Interviewer: How does a nanobody grip a surface that mixes exposed hydrophobic side chains with histidines, charges and bare backbone?

Designer: It has to cover the greasy parts while finding partners for any polar groups it buries. Here that surface belongs to an HNH endonuclease signature motif containing protein from Microbacterium. Every structure and outcome we discuss is computed, with nothing measured at the bench.

Interviewer: The target sequence is: MLSPRNRGDSSATRRASMSSAIPAKVRRAVAERSGGQCERCFSAGPLELHHRKFRSRGGKHTVENLVALCGWGNHTGCHGKAHTDGDGGWSVHSWDNPRHIPVRDDAGRLWWLLPNATRQEVTEPPF

The starting nanobody is: QVQLQESGGGLVQPGGSLRLSCAASGTDVGRSFIGWYRQAPGKERELVASILFNGSIIYAESVEGRFTISRDNVKNTLYLQMNSLKPEDTAMYYCRDIFGDSWGQGTQVTVSS

Folding the sequences together gives this model.
């Protein structure tokens, strides 16, 4: 019997049903960075965490690899787009480091996803 | 259509230097995210150096201080100056337009005594 004092801790079950094995600290940090919005299209609907470098390609549970995207699984919304066409940094190859590949949002802005769980806009040099 | 053509590879002794060039068309190197990758026999491709359109540069730790990425926006050409070459730098070197996921055919660099 697991302790009854853990029956109220449904957060582990929610994390397992949403995206198992992602540490809670990392989930909270990505949620905070996103502000409750899809990081690509800014929809306030339900979000899933997406590994830009897929776990099958060696992707890690890090804030620079994970993004909050709208849609369900690999098939709908921006999450589905990331699996179908990962252009703009929403999917990266096994040889890429997500820290070194910015993401392009639907407004055309590029963002570095930083290890401190913030994002920094890539701007053009002054000319 | 983006086309990338590398040149400047060859056989060189340890401690030597080479300069790789990547002539680009269909994209503007001054407004692109573009870089050099390499693949040694039996290994996966890895980033060597890249430059963003804003001038920010990333180097692999193994080449920092020895290699220099640069570009010439007039000639639309990316360069990799490779100094103090080591046998472990032996690889096929590729130019890549990173967001378009376009690759050149590669140029072989071989460092051996």
């Amino acid at each position: 019997m697991l302790s009854p004092r853990n029956r109220g801790d449904s957060s582990a079950t929610r994390r397992a049903s949403m995206s198992s094995a992602i540490p809670a600290k990392v989930r909270r940090a990505v949620a905070e960075r996103s502000g409750g919005q899809c990081e690509r299209c800014f929809s306030a609907g339900p979000l899933e965490l997406h590994h830009r470098k897929f776990r099958s390609r060696g992707g890690k549970h890090t804030v620079e690899n994970l993004v909050a995207l709208c849609g369900w699984g690999n098939h709908t919304g921006c999450h589905g787009k990331a699996h179908t066409d990962g252009d703009g940094g929403w999917s990266v190859h096994s040889w890429d480091n997500p820290r070194h590949i910015p993401v392009r949002d639907d407004a055309g802005r590029l963002w570095w996803l930083l290890p401190n769980a913030t994002r920094q806009e890539v701007t053009e040099p002054p000319f | 259509q983006v086309q990338l053509q590398e040149s400047g590879g060859g056989l060189v002794q340890p401690g030597g230097s080479l300069r790789l060039s990547c002539a680009a068309s269909g994209t503007d190197v001054g407004r692109s995210f573009i870089g050099w990758y390499r693949q040694a026999p039996g290994k996966e491709r890895e980033l060597v150096a890249s430059i963003l359109f804003n001038g920010s540069i990333i180097y692999a730790e193994s080449v920092e201080g020895r290699f220099t990425i640069s570009r010439d926006n007039v000639k639309n050409t990316l360069y990799l100056q490779m100094n103090s070459l080591k046998p472990e730098d032996t690889a096929m070197y590729y130019c890549r337009d990173i967001f378009g996921d376009s690759w050149g055919q590669g140029t072989q660099v071989t460092v051996s005594s």

Numbering runs sequentially along each chain, with no antibody scheme. The first round is R96K, in CDR3. What happens?

Designer: The binder's R96 forms a salt bridge with the target's D96. Lysine comes out far behind in the prediction, with no reliable binding pose. It keeps the charge, so arginine's reach and flat, multi-donor tip probably matter.

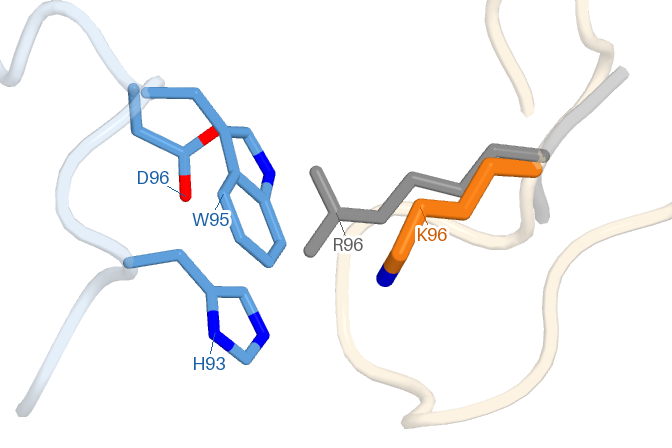
R96K near target H93, W95 and D96, with the old side chain gray, the new one orange and target residues blue. Throughout, dashed lines are the polar contacts of just the one model drawn; only those that persist from model to model count as bonds in the text.

Interviewer: And F33Y, in CDR1?

Designer: F33 rests against target I101 and P102. Tyrosine comes out ahead in the prediction and is kept. It still meets P102 and hydrogen-bonds to the backbone of target H100, which plausibly outweighs the loss of binder N54's bond to the target T123 backbone.

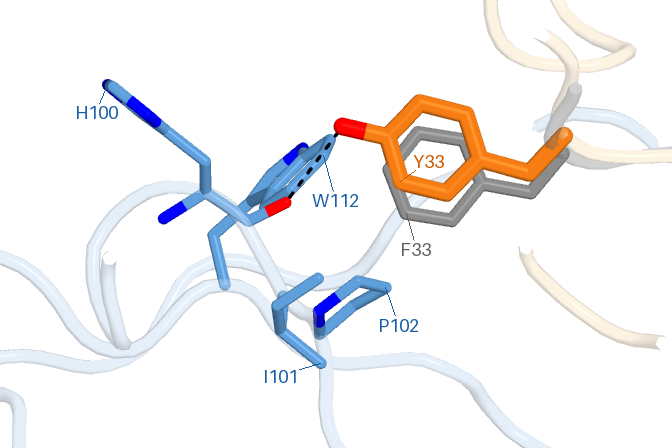
F33Y with target H100, I101, P102 and W112.

Interviewer: With Y33 in place, what about R96Q?

Designer: This replaces the arginine paired with target D96, and is expected to reduce affinity sharply. No convincing pose emerges. Glutamine can donate hydrogen bonds, but being shorter and neutral, it presumably cannot stand in for the salt bridge.

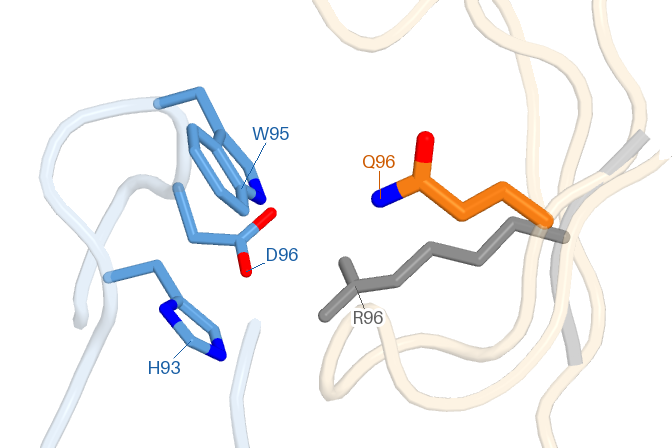
R96Q laid onto the earlier design's pose, near target H93, W95 and D96.

Interviewer: What does F99Y do in CDR3?

Designer: The binder's F99 lies against target L110. Tyrosine comes out far behind in the prediction. Yet it touches target G88, P102 and L110 and bonds to the P102 backbone, while binder L47 reaches target H100. These contacts don't explain the loss; perhaps burying the hydroxyl costs more than its bond repays.

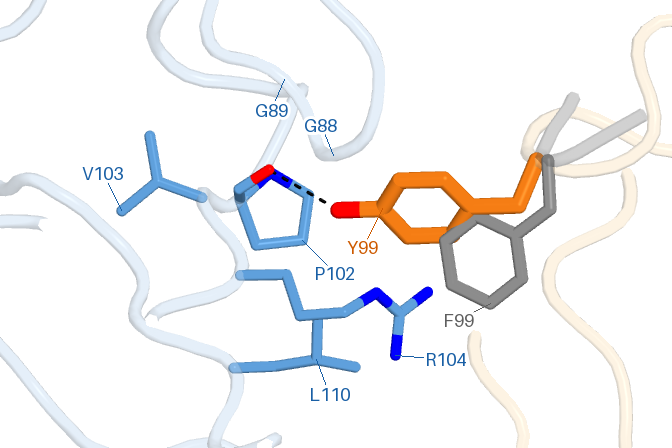
F99Y with target G88, P102, R104 and L110.

Interviewer: How about L52G, in CDR2?

Designer: L52 sits against target W112 and V122. The prediction puts glycine far behind, without a dependable pose. Removing the side chain probably leaves that hydrophobic patch uncovered and loosens the loop.

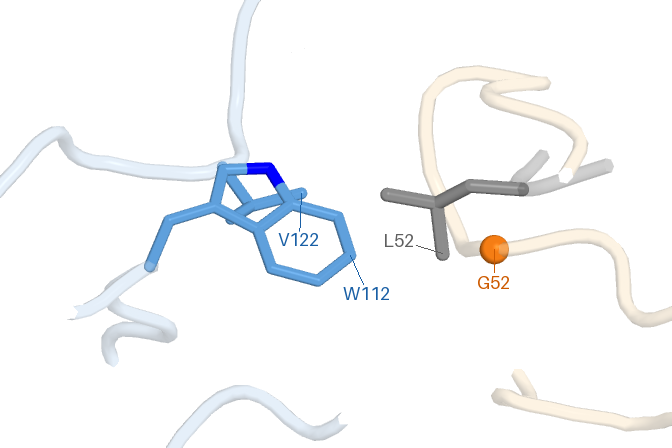
L52G beside target W112 and V122.

Interviewer: And N54A, in the same loop?

Designer: In the best design so far, N54 only grazes target V122 and T123. The substitution is expected to reduce affinity. Alanine just brushes V122, though binder F99 picks up target G88. Asparagine may support the loop's shape or an intermittent hydrogen bond.

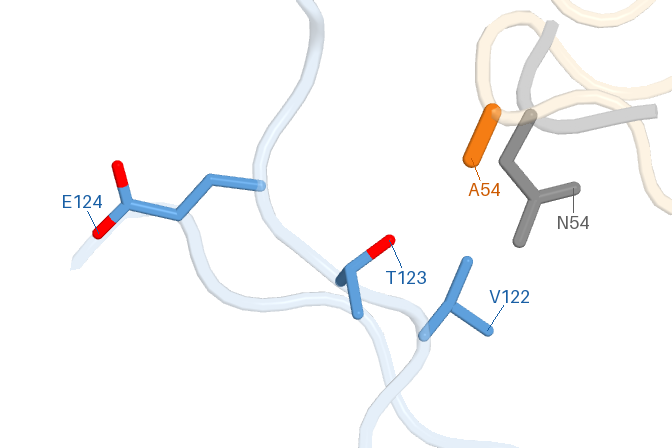
N54A near target V122, T123 and E124.

Interviewer: What about its neighbour, with F53M?

Designer: F53 spans target L110, V122 and E124. Methionine comes out behind in the prediction. It retains only L110, although binder F99 gains target G88 and R104. A flexible chain seems to cover this patch less well than a broad ring.

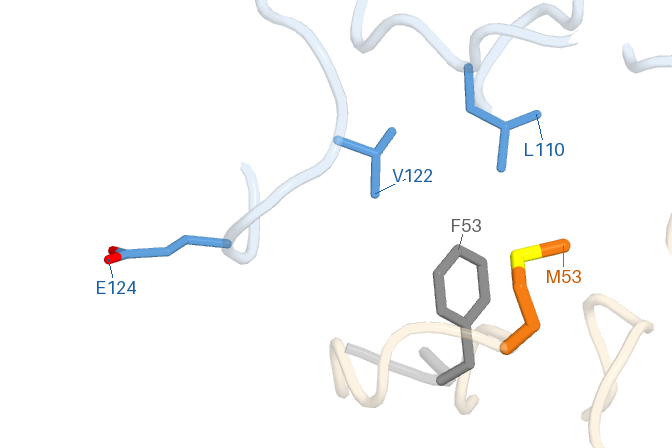
F53M with target L110, V122 and E124.

Interviewer: How does Y33I fare?

Designer: Y33 bonds to the target's H100 backbone and leans on P102. Isoleucine is expected to reduce affinity greatly, and its pose is uncertain. Both hydroxyl and ring are gone, and since phenylalanine gives a plausible complex, the ring probably matters in itself.

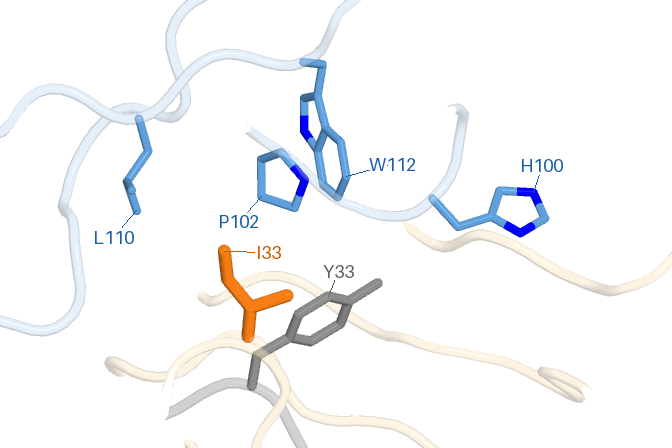
Y33I near target H100, P102, L110 and W112.

Interviewer: And Y33L?

Designer: The same tyrosine contacts with target H100 and P102 are at stake. Leucine comes out far behind in the prediction, also without a trustworthy pose. Moving the branch point doesn't help, suggesting that the site prefers a flat aromatic face against the proline.

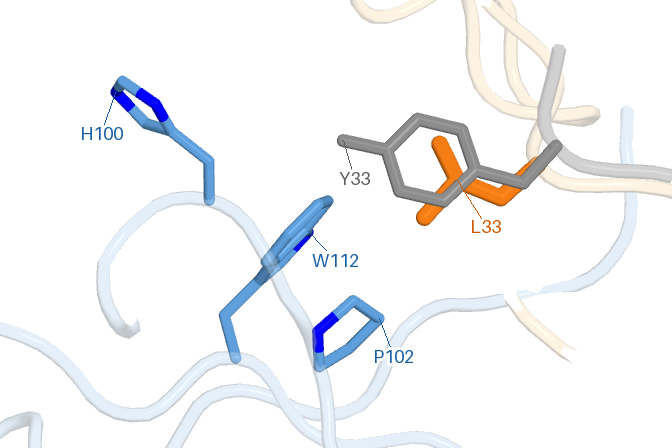
Y33L near target H100, P102 and W112.

Interviewer: What happens with F53S?

Designer: Serine replaces the ring covering target L110, V122 and E124, and a large drop in affinity is expected. No clear pose forms. Taken with methionine, this suggests that the less hydrophobic surface this position offers, the worse it does.

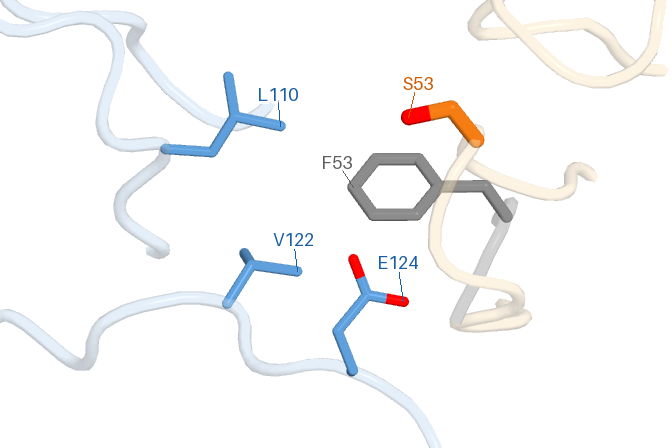
F53S beside target L110, V122 and E124.

Interviewer: And N54Y?

Designer: N54 has only glancing contact with target V122 and T123. Tyrosine lands far behind in the prediction, with no settled pose. The ring may crowd the target or distort the loop; asparagine appears to fit better than either the smaller or the larger replacement.

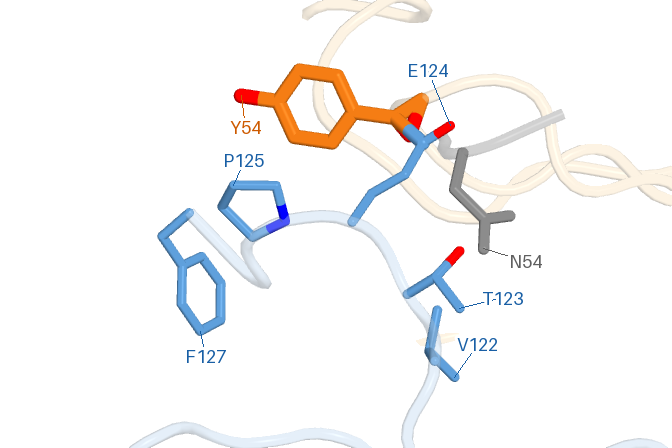
N54Y near target V122, T123, E124, P125 and F127.

Interviewer: What does D28T do in CDR1?

Designer: D28 makes no lasting contact with the target. Threonine is expected to enhance affinity, and joins Y33 in the best design so far. It makes no steady contact either, but binder N54 regains its bond to the target T123 backbone. The effect looks indirect, perhaps through loop shape or the removal of a negative charge.

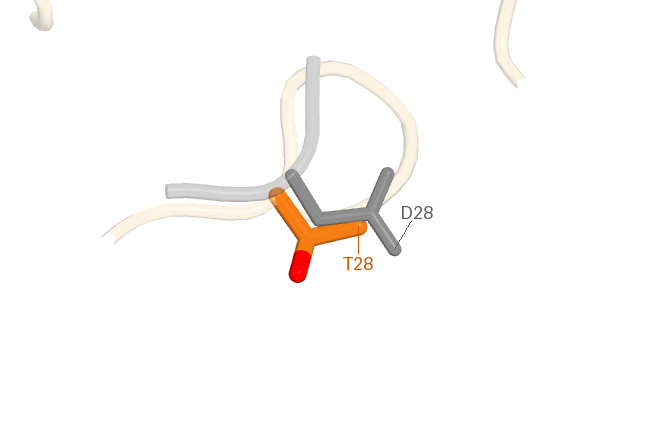
D28T, with no target residue close enough to be drawn.

Interviewer: From that design, what about I58S, in CDR2?

Designer: I58 presses against target H100. Serine comes out far behind in the prediction and yields no credible pose. It is probably too short to cover the histidine ring.

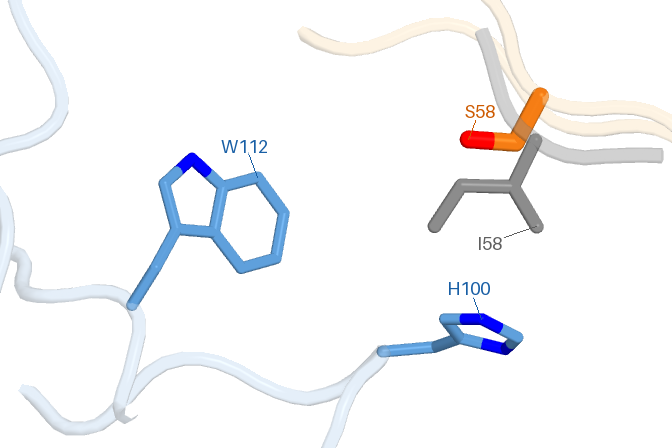
I58S near target H100 and W112.

Interviewer: And L52K?

Designer: Lysine replaces the leucine touching target W112 and V122. It comes out about level in the prediction, so leucine stays. K52 contacts W112, and both touches and hydrogen-bonds to target H100. Binder R31 gains target F127, and binder F99 gains G88 and P102, but N54 loses its T123 bond and its contact with target P125. Gains and losses seem to cancel, with lysine's carbon chain partly replacing leucine.

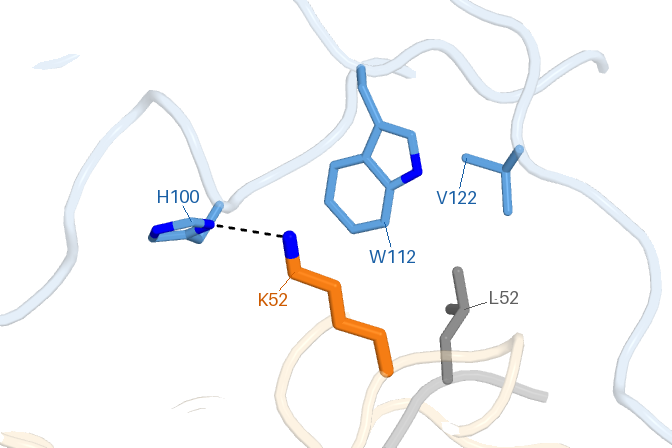
L52K with target H100, W112 and V122.

Interviewer: How does L52Y compare?

Designer: Again the leucine's partners are target W112 and V122. Tyrosine is expected to reduce affinity severely, and the pose is unreliable. A rigid ring may be too bulky for a space that accommodates a flexible lysine.

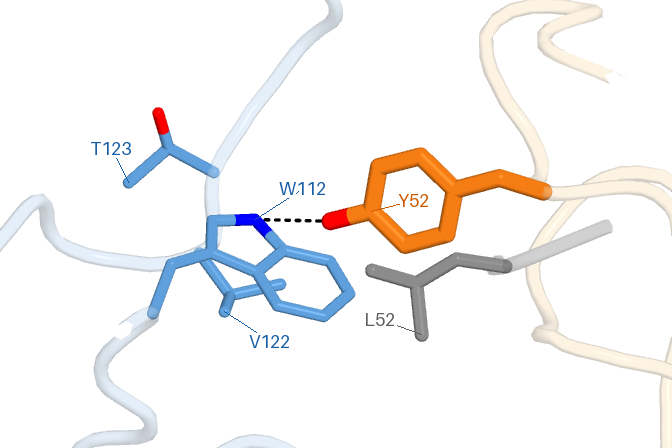
L52Y near target W112, V122 and T123.

Interviewer: What about R96S?

Designer: R96 still pairs with target D96. The prediction places serine far behind, with no well-defined pose. It has neither charge nor reach, and alongside lysine and glutamine it points to a specific need for arginine.

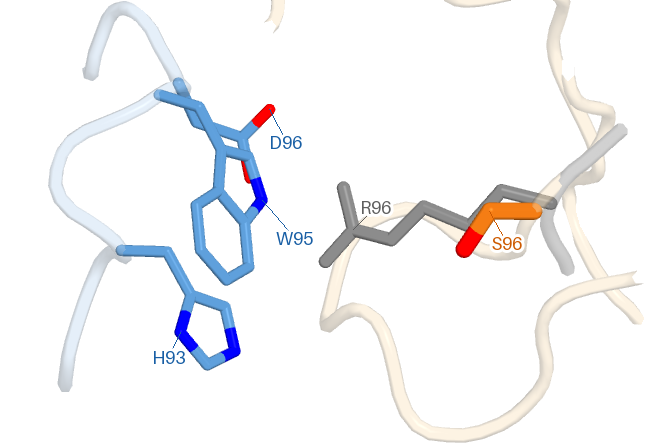
R96S laid onto the earlier design's pose, near target H93, W95 and D96.

Interviewer: And L52I?

Designer: This swaps the leucine on target W112 and V122 for its isomer. Isoleucine comes out ahead in the prediction and is carried forward. Its partners are the same, so the contacts alone don't explain the gain. Branching nearer the backbone may improve the fit or steady the loop.

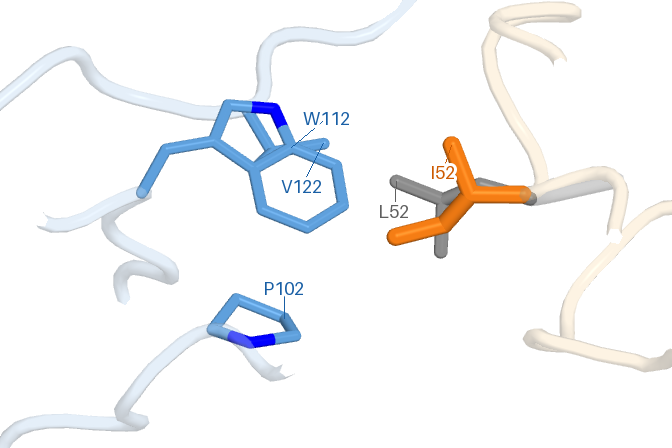
L52I with target P102, W112 and V122.

Interviewer: With I52 included, what does I58Q do?

Designer: I58 lies against target H100. Glutamine is expected to reduce affinity, so isoleucine stays. Q58 keeps that contact and adds a hydrogen bond to H100. Its length may explain why it loses less than serine, but the bond apparently cannot make up for a less hydrophobic surface.

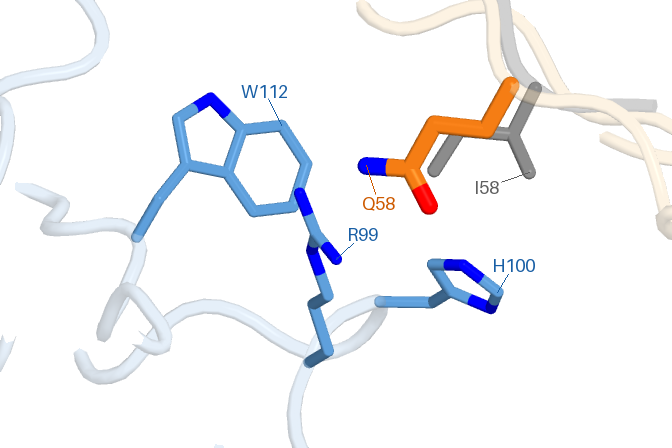
I58Q near target R99, H100 and W112.

Interviewer: Which design is best overall?

Designer: The one carrying D28T+F33Y+L52I. It comes out far ahead of the start in the prediction, although confidence in its modelled interface is only moderate. Its sequence is: QVQLQESGGGLVQPGGSLRLSCAASGTTVGRSYIGWYRQAPGKERELVASIIFNGSIIYAESVEGRFTISRDNVKNTLYLQMNSLKPEDTAMYYCRDIFGDSWGQGTQVTVSS

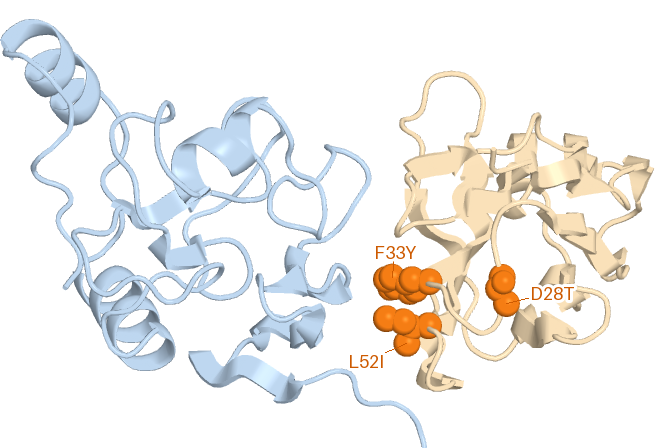
The whole final complex, with the target pale blue, the binder pale orange and side chains that differ from the start as orange spheres.

Interviewer: So what does this target want from a binder?

Designer: The predictions favor arginine at binder position 96, paired with target D96, and tyrosine at 33, against target P102 and W112 and bonded to the H100 backbone. They favor hydrophobic cover from isoleucine at 52 on target W112 and V122, phenylalanine at 53 on L110, V122 and E124, phenylalanine at 99 on L110, and isoleucine at 58 on H100. Asparagine suits binder position 54, beside the target T123 backbone, and threonine is preferred to aspartate at 28, outside the interface.

Binder Y37 and W103 also meet target W95, Y37 bonds to target D96, and binder D101 bonds to target H93, but these positions are untested.

The predictions argue against replacing the arginine, giving up the rings at binder positions 33 and 53, shrinking 52, 54 or 58, and putting tyrosine at 52, 54 or 99. An added hydrogen bond is no guarantee: it accompanies a predicted gain at 33, no change at 52, and losses at 58 and 99.